# Substitutions in a minibinder against a Neisseria thioesterase domain protein

The target is the thioesterase putative domain-containing protein from Neisseria.

Target sequence: MNPETLQDFLHTHIPATALLDLSVLETTADQTVLFAPHAPNRNHKNTAFGGSIALAATVGGWATVYLHCPESDGNIVIQEGTTRYLRPARGDLTIITRSPPAEEWQKLKTMFERHKKGKIALQTEIYSENELAAVFDGRFVVLG

Starting binder sequence: SRDRERVERRLEVLEILGRVAKRQAAQLQMSEGVKQAVAELQRQLASTRRKAEAGDDPDPLLEELEGIAEELGALEAEIKRAQ

A model of the two together, with the target as the first chain:
């Protein structure tokens, strides 16, 4: 799925992504890259709002599962998410979710086929002004 | 090696951030000077990647990558001011 198609899908089915002006820059087998501009996502101190960072990272993980597991038909939820905020983010956000090894996807798909439920852990990094601002760890569940 | 893994990770991240900067510069219709500066950084990254693939010593490569990161940060700050 190309980035533009995924972006339209996200904005339609997860309207909060449109409110944050979240865009999809890359959708490769190795990674999914999202972008969030600073202005709509700033806090009272003019840094990135922690909630926007967590939302964007959650969407990054969600989208990664969606791209790798189309058989889920979008029936994907996050079960747990932890955001570690390392430094203030003063610029636009680049949200990078790397694919885990292929064996992790195979475990997910096998469990999903057998039990109509599978899970996978993904890590997302959030960059601002070329520095790592936050790391997000998410556990996602695919339901049948 | 661990140092080669650090070079590879740094290259991967900077390559992504460089593509983001290129996209932002185009979308915001930045000057040709900014667009050319981004393109030059991407060429430097490609050169560093070729050296890494050739098995060059990681220490000079990490130094090159830190220089590229500094220049990219300056360009991103300029692009942000245009928003």
């Amino acid at each position: 799925m190309n980035p533009e198609t995924l972006q339209d899908f996200l904005h339609t089915h997860i309207p909060a992504t449109a409110l944050l002006d979240l865009s999809v820059l890359e959708t490769t087998a190795d990674q999914t890259v999202l972008f969030a501009p600073h202005a709509p996502n700033r806090n009272h101190k003019n840094t990135a709002f922690g909630g926007s960072i967590a939302l964007a990272a959650t969407v990054g993980g969600w989208a990664t599962v969606y791209l790798h597991c189309p058989e889920s038909d979008g029936n994907i939820v996050i079960q747990e998410g932890t955001t570690r905020y390392l430094r203030p983010a003063r610029g636009d956000l680049t949200i990078i979710t790397r694919s885990p090894p292929a064996e992790e996807w195979q475990k997910l798909k096998t469990m999903f086929e057998r039990h109509k439920k599978g899970k996978i852990a993904l890590q997302t990094e959030i960059y601002s002004e070329n520095e790592l601002a936050a790391v997000f760890d998410g556990r996602f569940v695919v339901l049948g | 090696s661990r140092d080669r893994e650090r070079v590879e990770r740094r290259l991967e991240v900077l390559e992504i951030l460089g593509r983001v900067a290129k996209r932002q510069a185009a979308q915001l219709q930045m000057s040709e000077g900014v667009k050319q500066a981004v393109a030059e950084l991407q060429r430097q990254l490609a050169s560093t990647r070729r050296k890494a693939e050739a098995g060059d010593d990681p220490d000079p490569l990490l130094e090159e990558l830190e220089g590229i990161a500094e220049e990219l940060g300056a360009l991103e700050a300029e692009i942000k001011r245009a928003q």

All structures and binding effects described here are predicted by computation, and none is measured.

## R10A

What would you expect R10A, in the binder's first helix, to do to binding? It is predicted to strengthen it. R10 has no lasting contact with the target, and A10 only grazes target N130, but the binder shifts its position. Binder R6 gains a salt bridge to target E131, and binder R9 trades packing against target R98 for packing and a hydrogen bond with Y127. Binder L17 loses its packing against target T94 and Y127. Removing a long side chain may let the helix settle more favourably. This mutant becomes the template, the design on which further substitutions are made and judged.

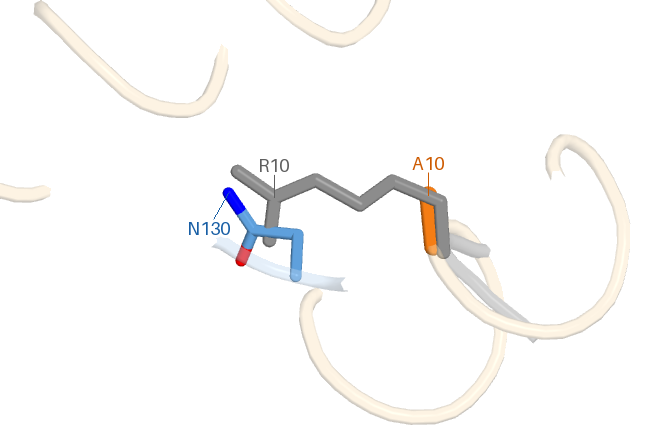
R10A beside target N130, with the old binder laid onto the new pose, the old side chain in gray, the new one in orange and the target in blue. Throughout, dashed lines are the polar contacts of just the one model drawn; the discussion ignores those that don't recur across predictions.

## V13M

Does the V13M mutant improve on the template? No, predicted binding is weaker. V13, in the first helix, rests against target T94, Y127 and N130, whereas methionine keeps only T94 and Y127. The salt bridges from binder R6 to target E131 and from binder R9 to target E125 also disappear, suggesting that the longer side chain disturbs the fit nearby. Valine stays.

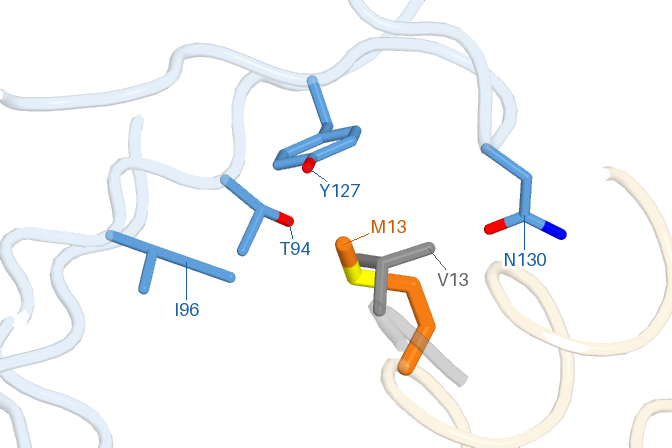
V13M with target T94, I96, Y127 and N130.

## R23Y

Is R23Y tolerated without loss of affinity? No, affinity is predicted to fall. Late in the first helix, R23 lies against target P3, forms a salt bridge with E4 and donates a hydrogen bond to the backbone of L25. Tyrosine merely brushes E4. It probably lacks the charge and flexible reach that these target residues call for, and the template keeps arginine.

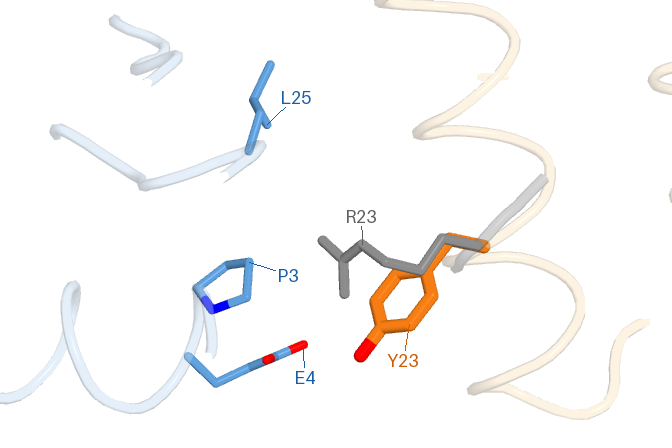
R23Y with target P3, E4 and L25.

## R9Q

How would you characterise the effect of R9Q? It is favourable, as computed binding improves. R9, in the first helix, forms a salt bridge with target E125 and both packs and hydrogen-bonds with Y127. Glutamine gives up those polar contacts but stays against Y127, adding packing with target L132 and a hydrogen bond to its backbone. Binder R2 also gains a salt bridge to target E131. The new contacts along this strand appear to outweigh those lost, and R9Q joins R10A in the template.

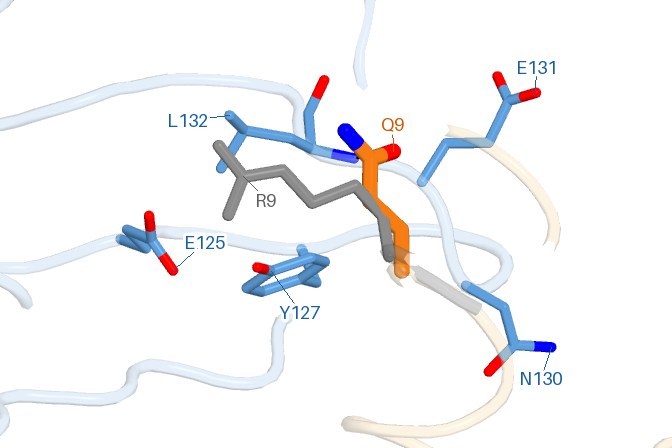
R9Q with target E125, Y127, E131 and L132.

## Q9Y

What, if anything, should Q9Y do to the strength of binding? It is expected to weaken it greatly. Tyrosine sits against target Y127 and L132 as glutamine does, but makes no hydrogen bond to the L132 backbone. This suggests that an aromatic ring against the same partners cannot replace a well-placed amide. Q9 is retained.

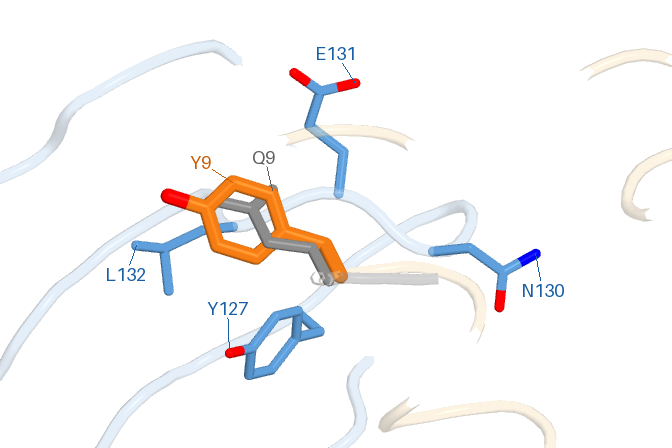
Q9Y with target Y127, N130, E131 and L132.

## R19M

Does R19M represent an improvement in binding? No, it is a large predicted regression. R19, in the first helix, forms a salt bridge with E26 on a target strand. With methionine, which is long but uncharged, the binder cannot be placed reliably on the target. Loss of the charge pair is the likely cause, and the template is unchanged.

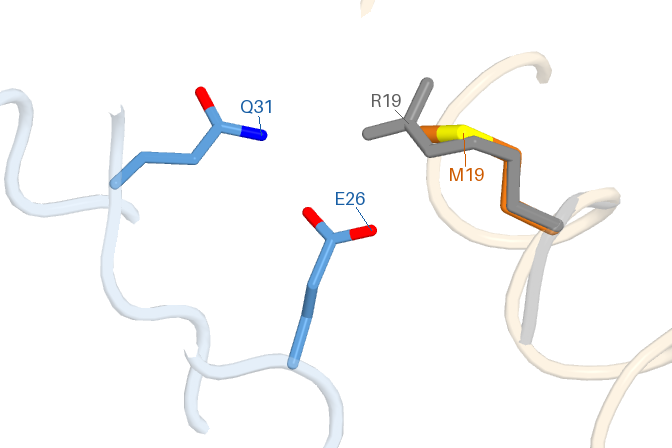
R19M with target E26 and Q31, the mutant laid onto the earlier design's pose.

## V13K

Can the binder take V13K without losing affinity? No, modelled affinity drops sharply. In this template V13 leans on target Y127, while the lysine mutant has no dependable binding arrangement. Partly burying a charge may be costly, and since methionine also fares worse here, the position seems to suit a compact, nonpolar side chain. V13 remains.

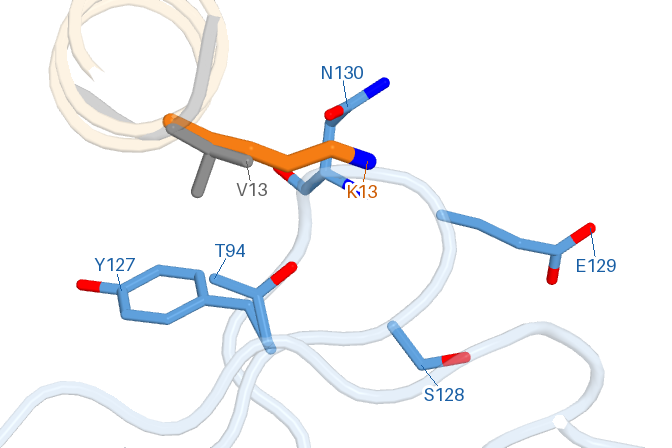
V13K with target T94, Y127 and N130, the mutant laid onto the earlier design's pose.

## Q9H

What is the effect of Q9H on binding? It is predicted to be strongly unfavourable. Histidine leaves glutamine's partners, target Y127 and L132, to hydrogen-bond with R98 and E125 and rest against R98. The binder shifts, bringing its I16 against target Q31 and its L17 against target T94 and Y127, while its R2 loses the salt bridge to target E131. These gains apparently fail to make up for the lost hold on E131 and L132. The template keeps glutamine.

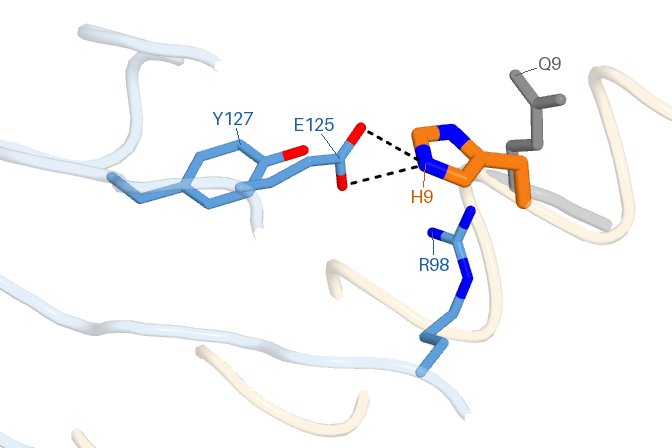
Q9H with target R98, E125 and Y127, the old binder laid onto the new pose.

## V20L

What would you expect from V20L? The prediction is much weaker binding. Both valine and leucine reach from the first helix to target L25, and the only contact lost is the distant salt bridge between binder R2 and target E131. Leucine's extra bulk might alter how the helix sits, but the contacts do not explain so large a decline. The substitution is not kept.

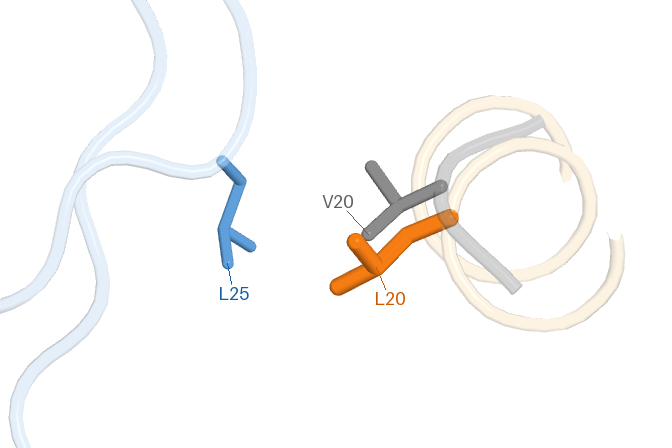
V20L with target L25.

## Q9L

Is the Q9L mutant an improvement? No, computed binding is far poorer. Glutamine's contacts with target Y127 and L132 give way to a complex too uncertain to interpret. Leucine is similar in size, but its side chain cannot hydrogen-bond. Among arginine, glutamine, tyrosine, histidine and leucine, only glutamine shows the bond to the L132 backbone, which plausibly explains its advantage. Q9 stays.

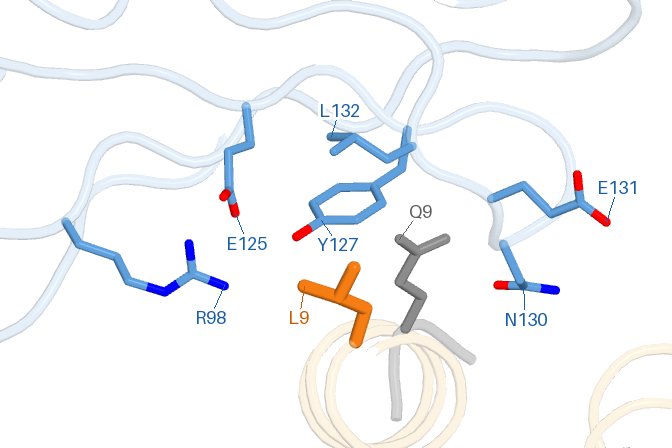
Q9L with target R98, E125, Y127 and L132.

## R19Y

Is R19Y tolerated with affinity intact? No, a large loss is predicted. Tyrosine cannot reproduce arginine's salt bridge with target E26, and the mutant's position on the target is uncertain. Neither a flexible nor an aromatic neutral side chain serves here, which strengthens the inference that positive charge matters. The template retains R19.

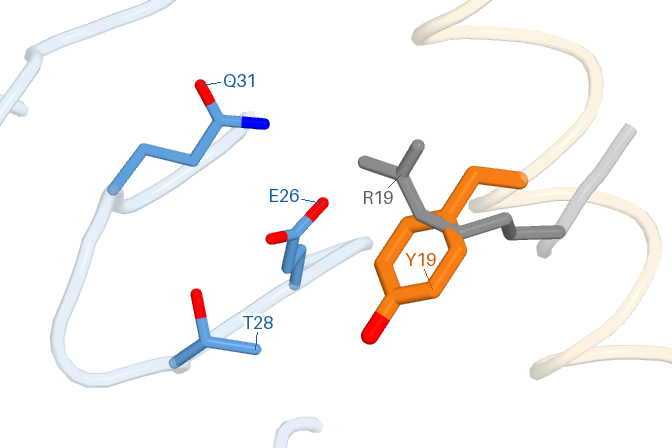
R19Y with target E26, T28 and Q31.

## R23P

How would you describe the effect of R23P? It is unfavourable, as modelled binding suffers. Arginine's salt bridge to target E4 and hydrogen bond to the target L25 backbone both vanish, and proline makes no persistent contact. Proline can also strain a helix, although the decline with tyrosine suggests that the lost contacts are reason enough. R23 is kept.

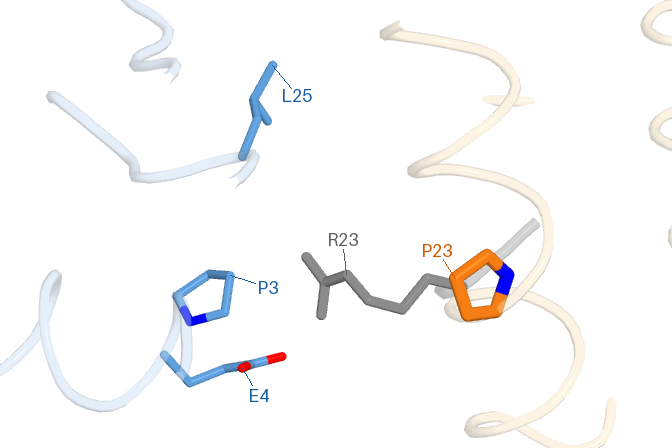
R23P with target P3, E4 and L25.

## L17H

What is L17H likely to do to binding? It is predicted to strengthen it. In the template, L17 on the first helix only skims target L25 and T94. Histidine settles against target F35 and hydrogen-bonds to T94, though binder E12 loses its hydrogen bond to target Y127. A ring with polar nitrogens seems well suited to a spot where an aromatic side chain adjoins a hydroxyl. L17H enters the template alongside R10A and R9Q.

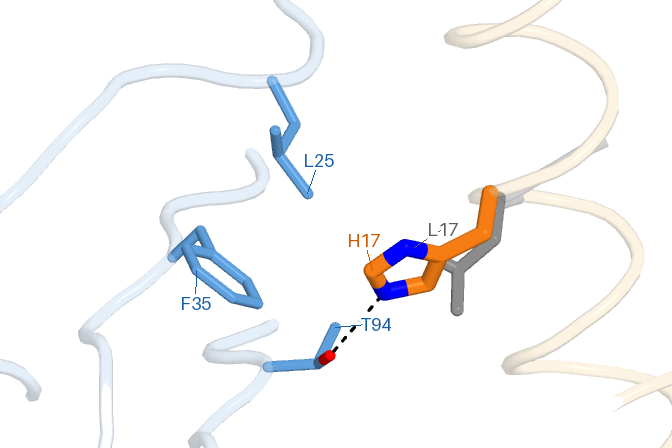
L17H with target L25, F35 and T94.

## D59K

Does D59K improve binding to the target? No, predicted binding is neither better nor worse. Position 59 lies in the binder's third helix, where neither aspartate nor lysine holds a contact with the target. The charge reversal is probably too remote to matter, and it is not carried forward.

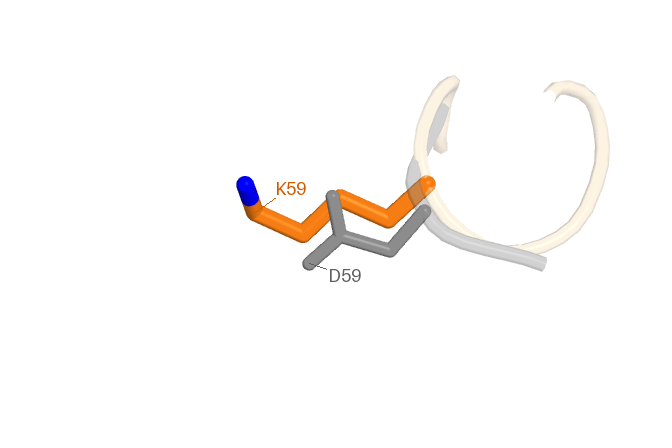
D59K, with no target residue close enough to be drawn.

## E8R

Is E8R tolerated without loss of affinity? Yes, expected affinity is about the same. Although position 8 is next to Q9 in the binder's first helix, neither glutamate nor arginine engages the target consistently. Successive residues in a helix point in different directions, which may explain why these neighbours differ so much in sensitivity. The template keeps E8.

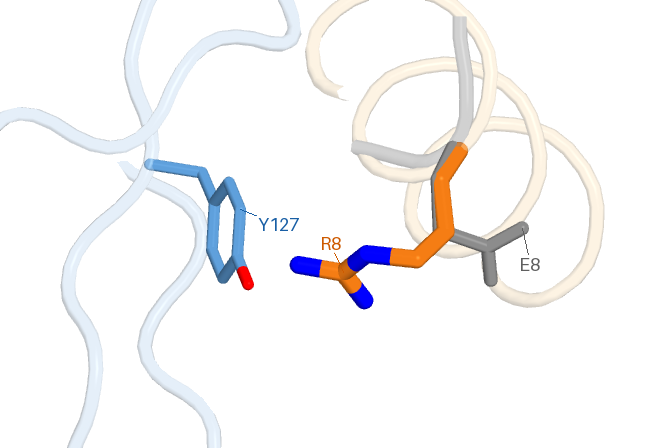
E8R with target Y127.

## I16N

How would you characterise I16N? It is very unfavourable, with computed binding far weaker. I16, in the middle of the first helix, nestles against V33 and I96 on the target's strands. With asparagine, no reliable complex emerges. A smaller, polar side chain presumably covers this hydrophobic patch poorly, and isoleucine stays.

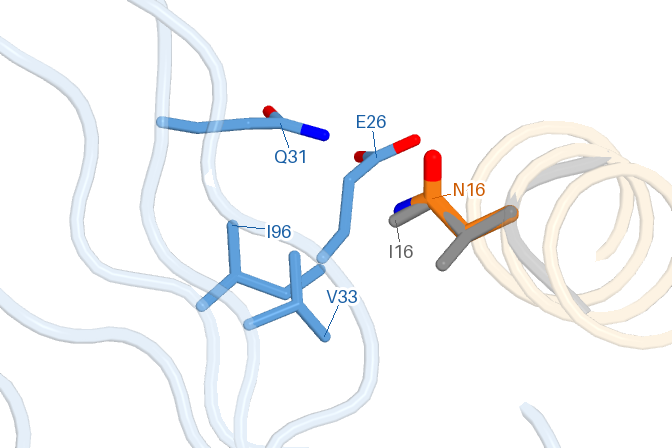
I16N with target E26, Q31, V33 and I96, the mutant laid onto the earlier design's pose.

## R9Q+R10A+L17H

The best design overall is R9Q+R10A+L17H. It is predicted to bind far better than the starting design, and its interface is modelled with confidence.

Final binder sequence: SRDRERVEQALEVLEIHGRVAKRQAAQLQMSEGVKQAVAELQRQLASTRRKAEAGDDPDPLLEELEGIAEELGALEAEIKRAQ

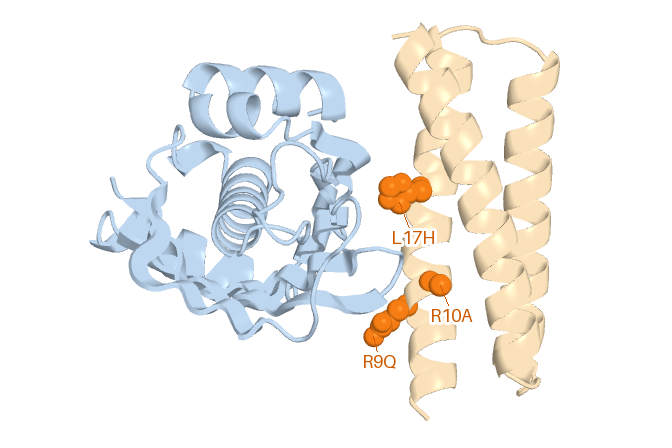
The whole final complex, with the target in pale blue, the binder in pale orange and the side chains of R9Q+R10A+L17H as orange spheres.

The predictions favour a binder that lays its first helix across the target's strands, with a hydrophobic centre: binder V13 against target T94, Y127 and N130, binder I16 against target V33 and I96, and binder V20 against target L25. Alanine is preferred to arginine at binder position 10, whose backbone hydrogen-bonds to that of target N130 in the final complex.

Around this centre, they favour well-placed polar side chains on the binder: glutamine at 9 for the backbone of target L132, histidine at 17 for target F35 and T94, arginine at 19 for target E26, and arginine at 23 for the backbone of target L25. Binder R2 and E12 add salt bridges to target E131 and R98 respectively, though neither position is tested directly.

Charge reversals at binder positions 8 and 59 make little predicted difference. What the predictions disfavour is a longer side chain at 13 or 20, a small polar one at 16, the loss of arginine at 19 or 23, and an aromatic or purely hydrophobic replacement for glutamine at 9.